# Substitutions in a nanobody against a LuxR-type helix-turn-helix protein

The nanobody covers a largely helical surface of an HTH luxR-type domain-containing protein from Streptomycetaceae, where aliphatic and aromatic side chains lie among charged residues and neighbouring loops. All structures and binding effects described here are computed predictions, not measurements.

Target sequence: MSDRGGLAVVPDIPVPNWARELERVPLLSVREGQTFALLGAGWSNRRIALRLQVTERTVKAHVASILAKLQVESRLQAGLVALSYRHLYQSTVPGRVVAG

Starting nanobody: QVQLVESGGGVVQPGRSLRLSCAASGSNGFKYEGGWYRQAPGKQRELVASIDNFLLRTNYADSVKGRFTISRDNSKNTMYLQMNSLKPEDTAVYYCYARRVIFRGGGIAEAYDYWGQGTQVTVSS

Here is the predicted structure of the unmutated complex.
Amino acid sequence: MSDRGGLAVVPDIPVPNWARELERVPLLSVREGQTFALLGAGWSNRRIALRLQVTERTVKAHVASILAKLQVESRLQAGLVALSYRHLYQSTVPGRVVAG
Amino acid sequence: QVQLVESGGGVVQPGRSLRLSCAASGSNGFKYEGGWYRQAPGKQRELVASIDNFLLRTNYADSVKGRFTISRDNSKNTMYLQMNSLKPEDTAVYYCYARRVIFRGGGIAEAYDYWGQGTQVTVSS
């Protein structure tokens, strides 16, 4: 059963390409990297602050710096880059012997 | 490049504790993943514990969970392994490692590991 072939083409939603943003991850400090990981987990500033034992004001400053360094538009985009980072990291981990 | 120096190994009786240290040269030596492997005579090198700032993960081998604790002091660029309740089967050369991650375009990442020279831990009565 076909729907008359050639009628409508539904545009695909573009898959984001974070390659350029990922190249900028090394610009993040250690504390910004920790915040970045938690953005990828979807955590709020309050929850991040509690986990990292800093103030929410400090977390907000880290988020602003992450956005600027990665050159992304929003904390949502920074979180998507963090997920992509984790995925790529897992695919590049060198072989190792697992302790029994 | 990164140079790693382990210290704190020795000979101890079962049930005792040791604290291993791993100092990295230069800044950002433990920016990403760092950790400890061990190698007993005639065996393959195996992961003991790892910690990562950009993934916020710690991992432990099942054989050391609850007894060993990995930690870092960023101000000293030093990583530690607290080893409690040591057993004869913990006898090995312990190596610390640090990882650098390089992102190349096209969704490709490369990881390079740097290793210390190792420190001997011997647990015997």

Numbering is sequential along each chain rather than by an antibody scheme. Each trial alters the running best, initially the starting nanobody. Substituted residues always belong to the binder, and because they change in pairs, their individual effects can only be inferred.

## Leu55Ile and Phe103Lys

In CDR2, Leu55 rests against target Tyr85, Arg86 and Tyr89, and its backbone hydrogen-bonds to Arg86. In CDR3, Phe103 lies against target Leu22, Glu23, Tyr85 and Leu88. The predicted verdict is greatly reduced binding. No reliable pose emerges, perhaps because a charged lysine suits this mostly hydrophobic patch poorly.

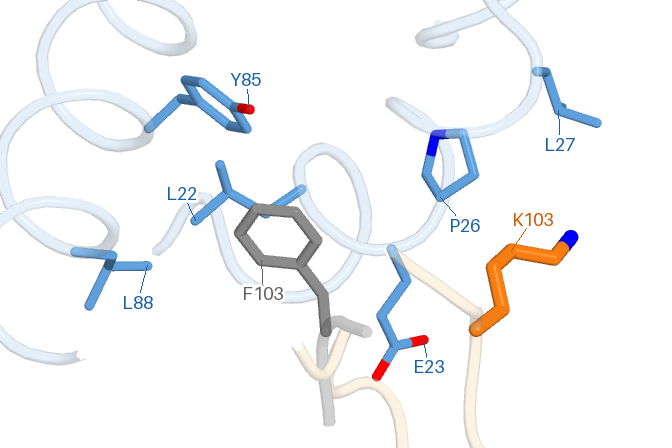
Phe103Lys, laid onto the earlier pose near target Leu22, Glu23, Tyr85 and Leu88, with the old side chain gray, the new one orange and target residues blue. Here and below, any dashes link polar atoms that lie close in one sampled model; only those that persist from model to model count as bonds in the text.

## Glu33Met and Asn53Ile

Glu33 in CDR1 hydrogen-bonds to target Tyr89 and forms a salt bridge with Arg96. Asn53 in CDR2 touches target Val30 and hydrogen-bonds to Gln34. In this mutant, predicted binding is diminished. The pose shifts, Met33 only grazes Tyr89, and Ile53 retains just Val30. Neither hydrophobic replacement can reproduce the polar bonds, which probably explains the loss.

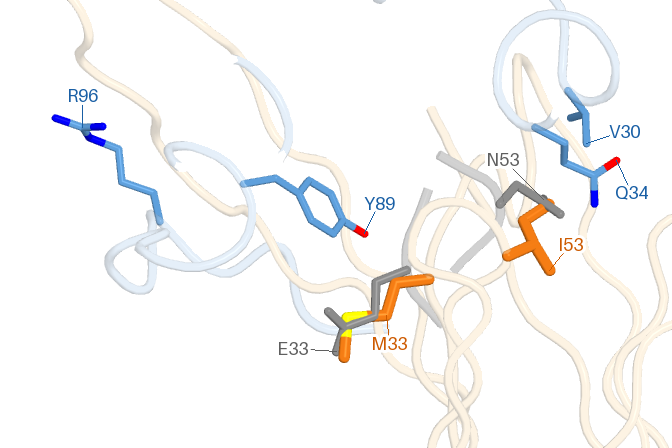
Glu33Met and Asn53Ile with target Val30, Gln34, Tyr89 and Arg96.

## Tyr32Val and Ile102Val

Tyr32 in CDR1 only brushes target Pro26 and Tyr85, while Ile102 in CDR3 has no stable contact. Versus the running best, the variant is predicted to bind better, and both substitutions are carried forward.

Val32 settles against target Tyr89, and binder Lys31 gains contact with target Ser29, although binder Arg99 and Gly105 lose contacts. Val102 remains unengaged, so the compact valine's fit at position 32 is the likelier explanation.

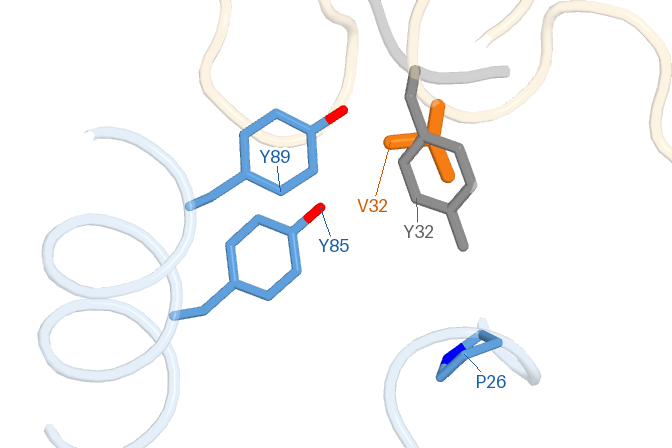
Tyr32Val with target Pro26, Tyr85 and Tyr89.

## Phe103Ala and Ile108Thr

Phe103 now touches target Leu22, Tyr85 and Leu88, and Ile108, also in CDR3, shares Leu88. Taken together, the substitutions appear to disfavor predicted binding strongly. The complex cannot be placed with confidence, plausibly because both remove nonpolar surface from the same patch.

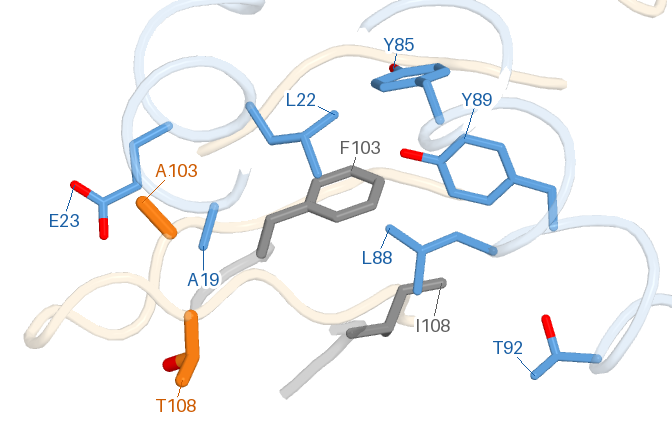
Phe103Ala and Ile108Thr with target Leu22, Tyr85 and Leu88.

## Asn53Ser and Leu55Ile

Asn53 hydrogen-bonds to target Gln34, and Leu55 contacts target Tyr85, Arg86 and Tyr89. Once these substitutions are in the sequence, affinity is expected to be much lower. Ser53 seems too short to keep its bond. Ile55 preserves the packing but loses the backbone hydrogen bond to Arg86, possibly because branching near the backbone repositions the loop.

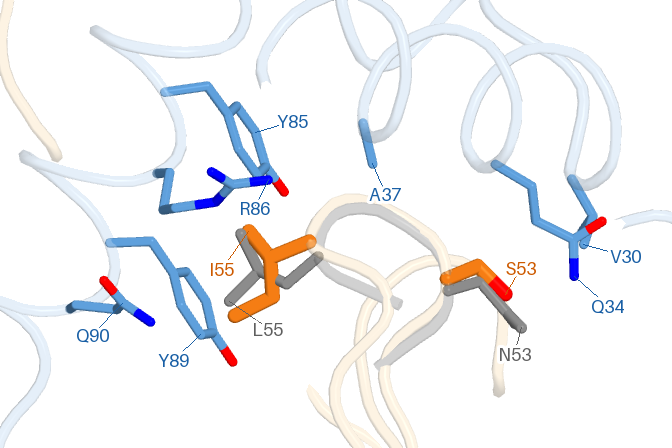
Asn53Ser and Leu55Ile with target Val30, Gln34, Tyr85, Arg86 and Tyr89.

## Gly107Leu and Ala111Glu

In CDR3, Gly107 grazes target Leu88, and Ala111 lightly touches target Arg96 and Val98. The computed verdict is improved binding, and both substitutions join the running best.

Glu111 forms a salt bridge with Arg96, and binder Asn53 sits closer against target Gln34. Leu107 makes no lasting contact, so the new charge pair is the more probable source of the gain.

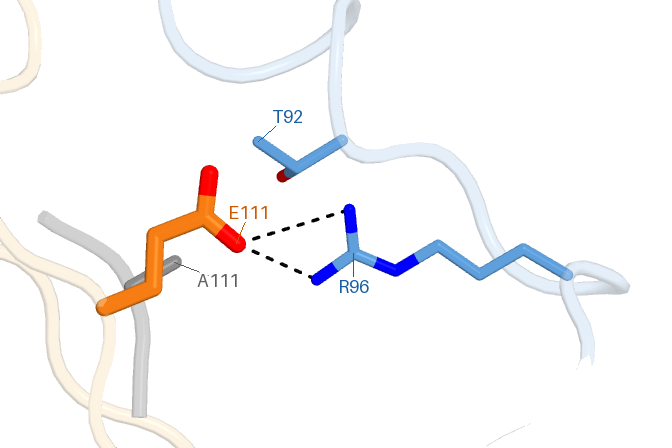
Ala111Glu with target Thr92 and Arg96.

## Phe103Tyr and Gly105Arg

Phe103 occupies the patch around target Leu22, while Gly105 in CDR3 skims target Asn17, Ala19 and Glu23. The mutant's modelled binding is sharply diminished, and no dependable pose is found. The added hydroxyl may be hard to bury, or arginine may crowd the loop.

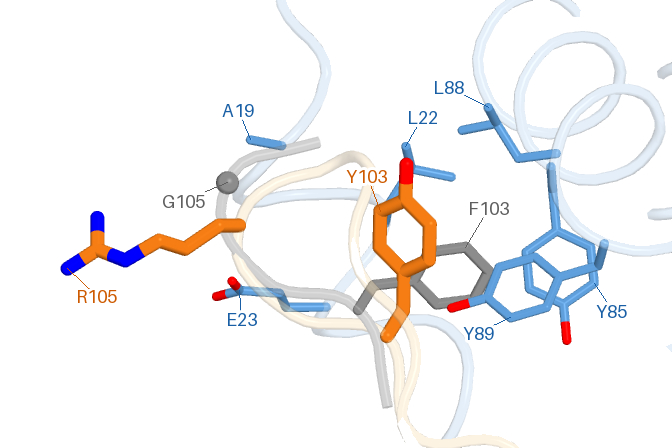
Phe103Tyr and Gly105Arg with target Ala19, Leu22, Glu23, Tyr85 and Leu88.

## Lys31Leu and Val101Pro

Lys31 in CDR1 hydrogen-bonds to the backbone of target Pro26 and Leu28 and touches Ser29 and Val30. Val101 in CDR3 rests on target Tyr89. Against the running best, this variant is predicted to bind far worse.

The pose shifts, Leu31 disengages, and Pro101 only brushes target Pro26 and Tyr85. Binder Phe30 moves onto target Leu28, while binder Asn53 loses its contacts. Leucine lacks lysine's hydrogen-bonding amine, which may release CDR1.

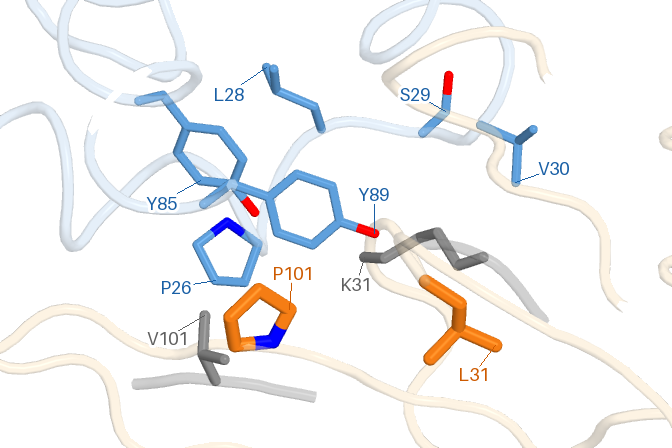
Lys31Leu and Val101Pro with target Pro26, Leu28, Ser29, Val30 and Tyr89.

## Gly34Thr and Ala109Leu

Neither Gly34 in CDR1 nor Ala109 in CDR3 contacts the target consistently. As a pair, the substitutions appear highly unfavorable to predicted binding. Thr34 remains unengaged and Leu109 reaches target Thr92, but the pose shifts and binder Lys31 loses its hydrogen bonds. The added bulk may reshape the loops indirectly.

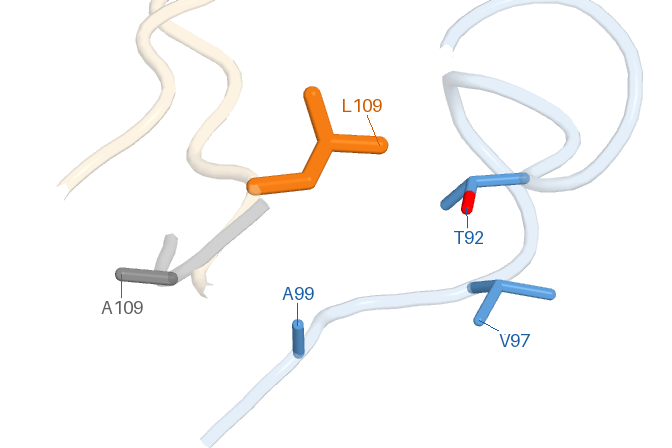
Ala109Leu with target Thr92, Val97 and Ala99.

## Arg57Glu and Ile108Thr

Arg57 in CDR2 grazes target Gln90, and Ile108 leans on target Leu88. With both replaced, affinity is expected to be lower. Neither new residue holds a contact, and the shifted pose again breaks binder Lys31's hydrogen bonds. The smaller, polar threonine probably covers Leu88 less well.

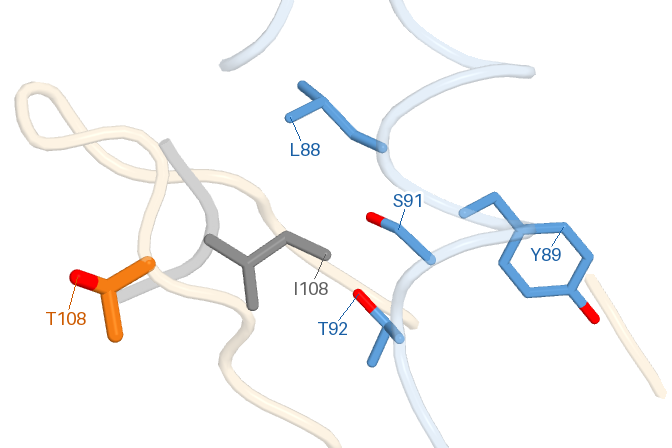
Ile108Thr with target Leu88, Tyr89, Ser91 and Thr92.

## Val101Arg and Phe103Val

Val101 touches target Tyr89, and Phe103 spans target Leu22, Tyr85 and Leu88. The verdict is a large reduction in predicted binding. Arg101 lies against Tyr89 and hydrogen-bonds to it, but binder Glu33 loses its own bond there. Val103 keeps the leucines without reaching Tyr85, suggesting that size matters alongside hydrophobicity.

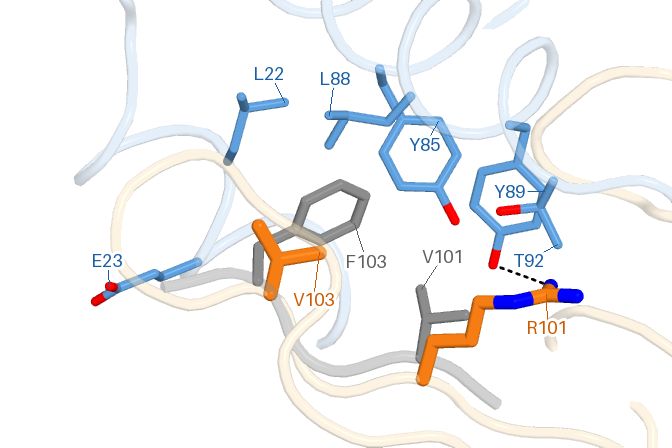
Val101Arg and Phe103Val with target Leu22, Tyr85, Leu88 and Tyr89.

## Leu55Met and Gly106Pro

Leu55 sits against target Tyr85, Arg86 and Tyr89, while Gly106 in CDR3 skims target Ala19, Leu22 and Leu88. Predicted binding is greatly diminished in this mutant. With no trustworthy pose, the cause is uncertain: methionine may fit less snugly, or proline may forbid a turn that glycine allows.

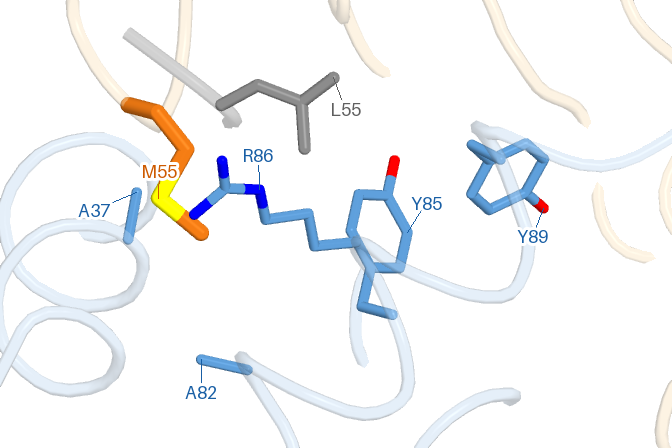
Leu55Met with target Ala37, Tyr85, Arg86 and Tyr89.

## Phe103His and Arg104Lys

Phe103 covers target Leu22, Tyr85 and Leu88, and its neighbour Arg104 only brushes target Glu23. Relative to the running best, the variant is predicted to bind much worse, and its pose is unresolved. Since lysine preserves the charge at position 104, histidine's smaller, more polar ring is the likelier cause.

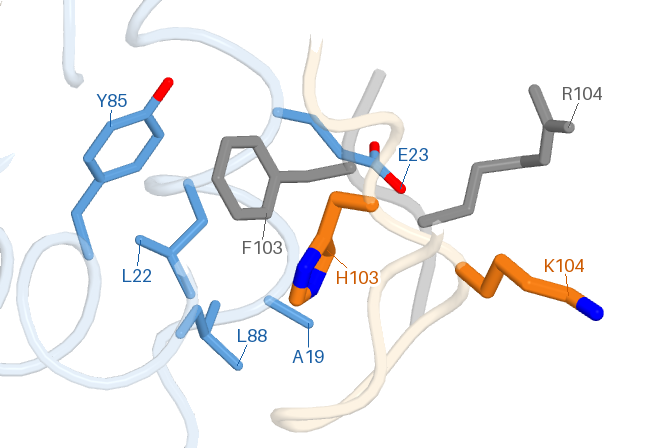
Phe103His and Arg104Lys with target Leu22, Glu23, Tyr85 and Leu88.

## Lys31Leu and Asp52Asn

Lys31 bonds to the backbone of target Pro26 and Leu28, while Asp52 in CDR2 grazes target Tyr89. Together, the substitutions appear to weigh heavily against predicted binding. Asn52 gains a hydrogen bond to Tyr89, but binder Glu33 loses one. Leu31 merely skims target Val30 and the pose shifts again, consistent with lysine anchoring CDR1.

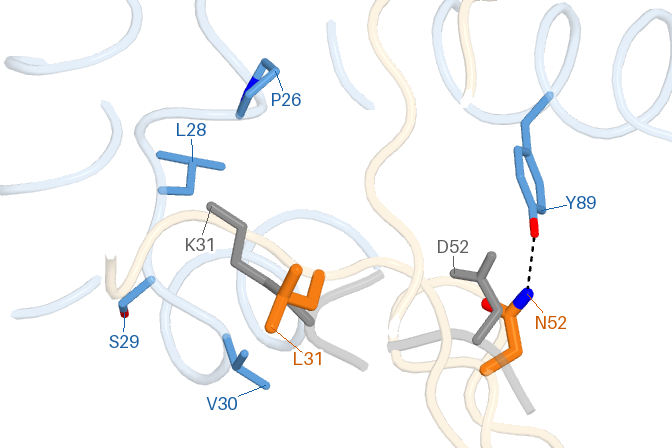
Lys31Leu and Asp52Asn with target Pro26, Leu28, Val30 and Tyr89.

## Glu33Asp and Val101Ser

Both original residues engage target Tyr89, Glu33 through a hydrogen bond and Val101 through nonpolar contact. Once they are replaced, affinity is expected to be far lower. No convincing pose is obtained. Aspartate may fall short of the tyrosine's hydroxyl, while serine offers its ring little hydrophobic surface.

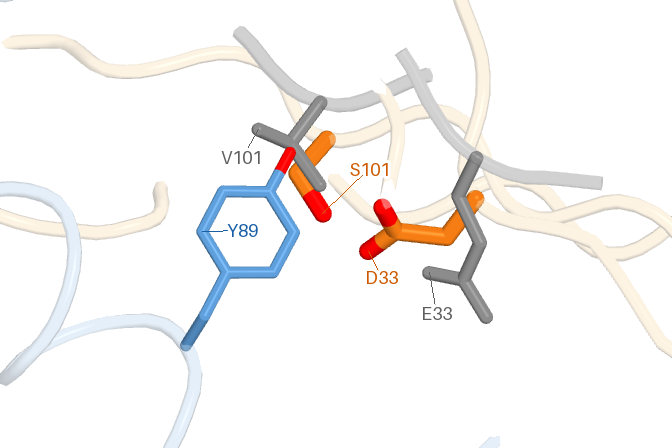
Glu33Asp and Val101Ser with target Tyr89.

## Phe103Ala and Gly106Ala

Phe103 rests on target Leu22, Tyr85 and Leu88, and Gly106 lightly touches the same leucines. The modelled verdict is severely reduced binding, with no reliable placement. This repeats the earlier Phe103Ala result with a different partner, pointing toward loss of the ring, although Ala106 may also restrict the loop.

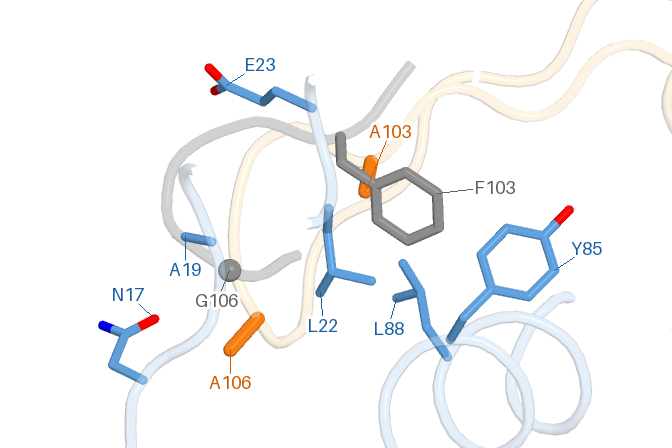
Phe103Ala and Gly106Ala with target Ala19, Leu22, Tyr85 and Leu88.

## Glu33Ile and Leu55Trp

Glu33 hydrogen-bonds to target Tyr89, which Leu55 also touches, along with target Tyr85 and Arg86. The mutant's predicted binding is strongly diminished, and its position on the target is uncertain. Isoleucine cannot supply the hydrogen bond, and tryptophan is probably too bulky for leucine's site.

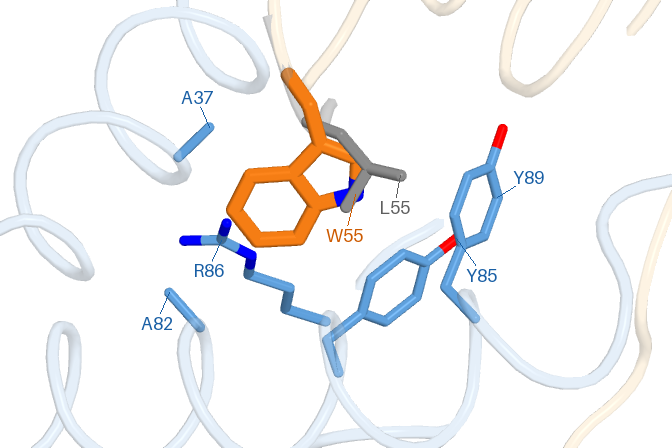
Leu55Trp with target Ala37, Tyr85, Arg86 and Tyr89.

## Leu56Val and Arg57Gln

Leu56 in CDR2 lies across target Gln34, Ala37 and Leu38, while Arg57 skims target Gln90. Versus the running best, the variant is expected to bind far worse. Val56 keeps Gln34 and gains a backbone hydrogen bond to target Arg51, but loses Ala37 and Leu38, probably through its shorter reach. Gln57 is unengaged, and binder Lys31 and Asn53 both lose target Val30.

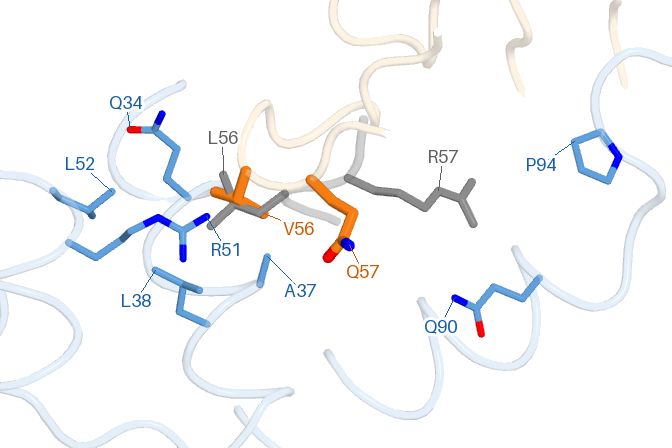
Leu56Val and Arg57Gln with target Gln34, Ala37, Leu38, Arg51 and Gln90.

## What the target wants from a binder

The best design overall carries Tyr32Val, Ile102Val, Gly107Leu and Ala111Glu. It has a confidently modelled interface and is predicted to bind far better than the starting nanobody.

Final nanobody: QVQLVESGGGVVQPGRSLRLSCAASGSNGFKVEGGWYRQAPGKQRELVASIDNFLLRTNYADSVKGRFTISRDNSKNTMYLQMNSLKPEDTAVYYCYARRVVFRGGLIAEEYDYWGQGTQVTVSS

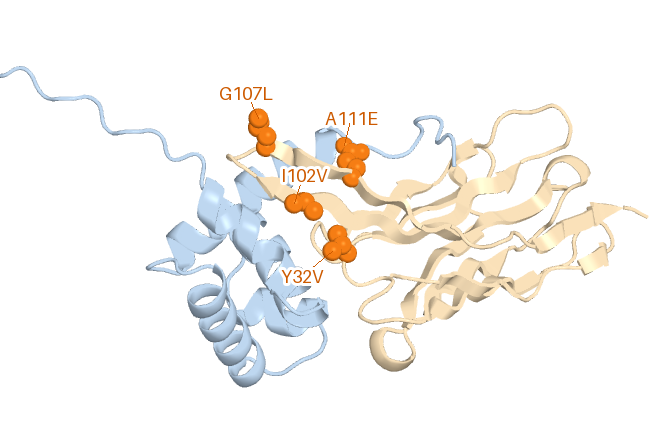
The final complex, with the target pale blue, the binder pale orange and side chains differing from the start as orange spheres.

The predictions favor closely fitted hydrophobic side chains on the target's helices. These are binder Phe103 against target Leu22, Tyr85 and Leu88, with binder Ile108 alongside; Leu55 against target Tyr85, Arg86 and Tyr89; and Leu56 across target Ala37 and Leu38. Binder Val32 and Val101 provide compact contacts with target Tyr89. Binder Phe54 also covers target Val25, Leu28, Gly33 and Tyr85, but is never varied.

Around this core, the predictions favor polar side chains long enough to reach their partners: binder Lys31 to the backbone of target Pro26 and Leu28, Glu33 to target Tyr89, Asn53 to target Gln34, and Glu111 to target Arg96.

They disfavor shortening these polar residues or making them hydrophobic, and possibly adding bulk at the binder's loop glycines 34, 105 and 106. Every variant that replaces binder Leu55 or Phe103, even conservatively, is predicted to bind far worse, though always with a second substitution present. A new contact is unlikely to help if it displaces the established ones.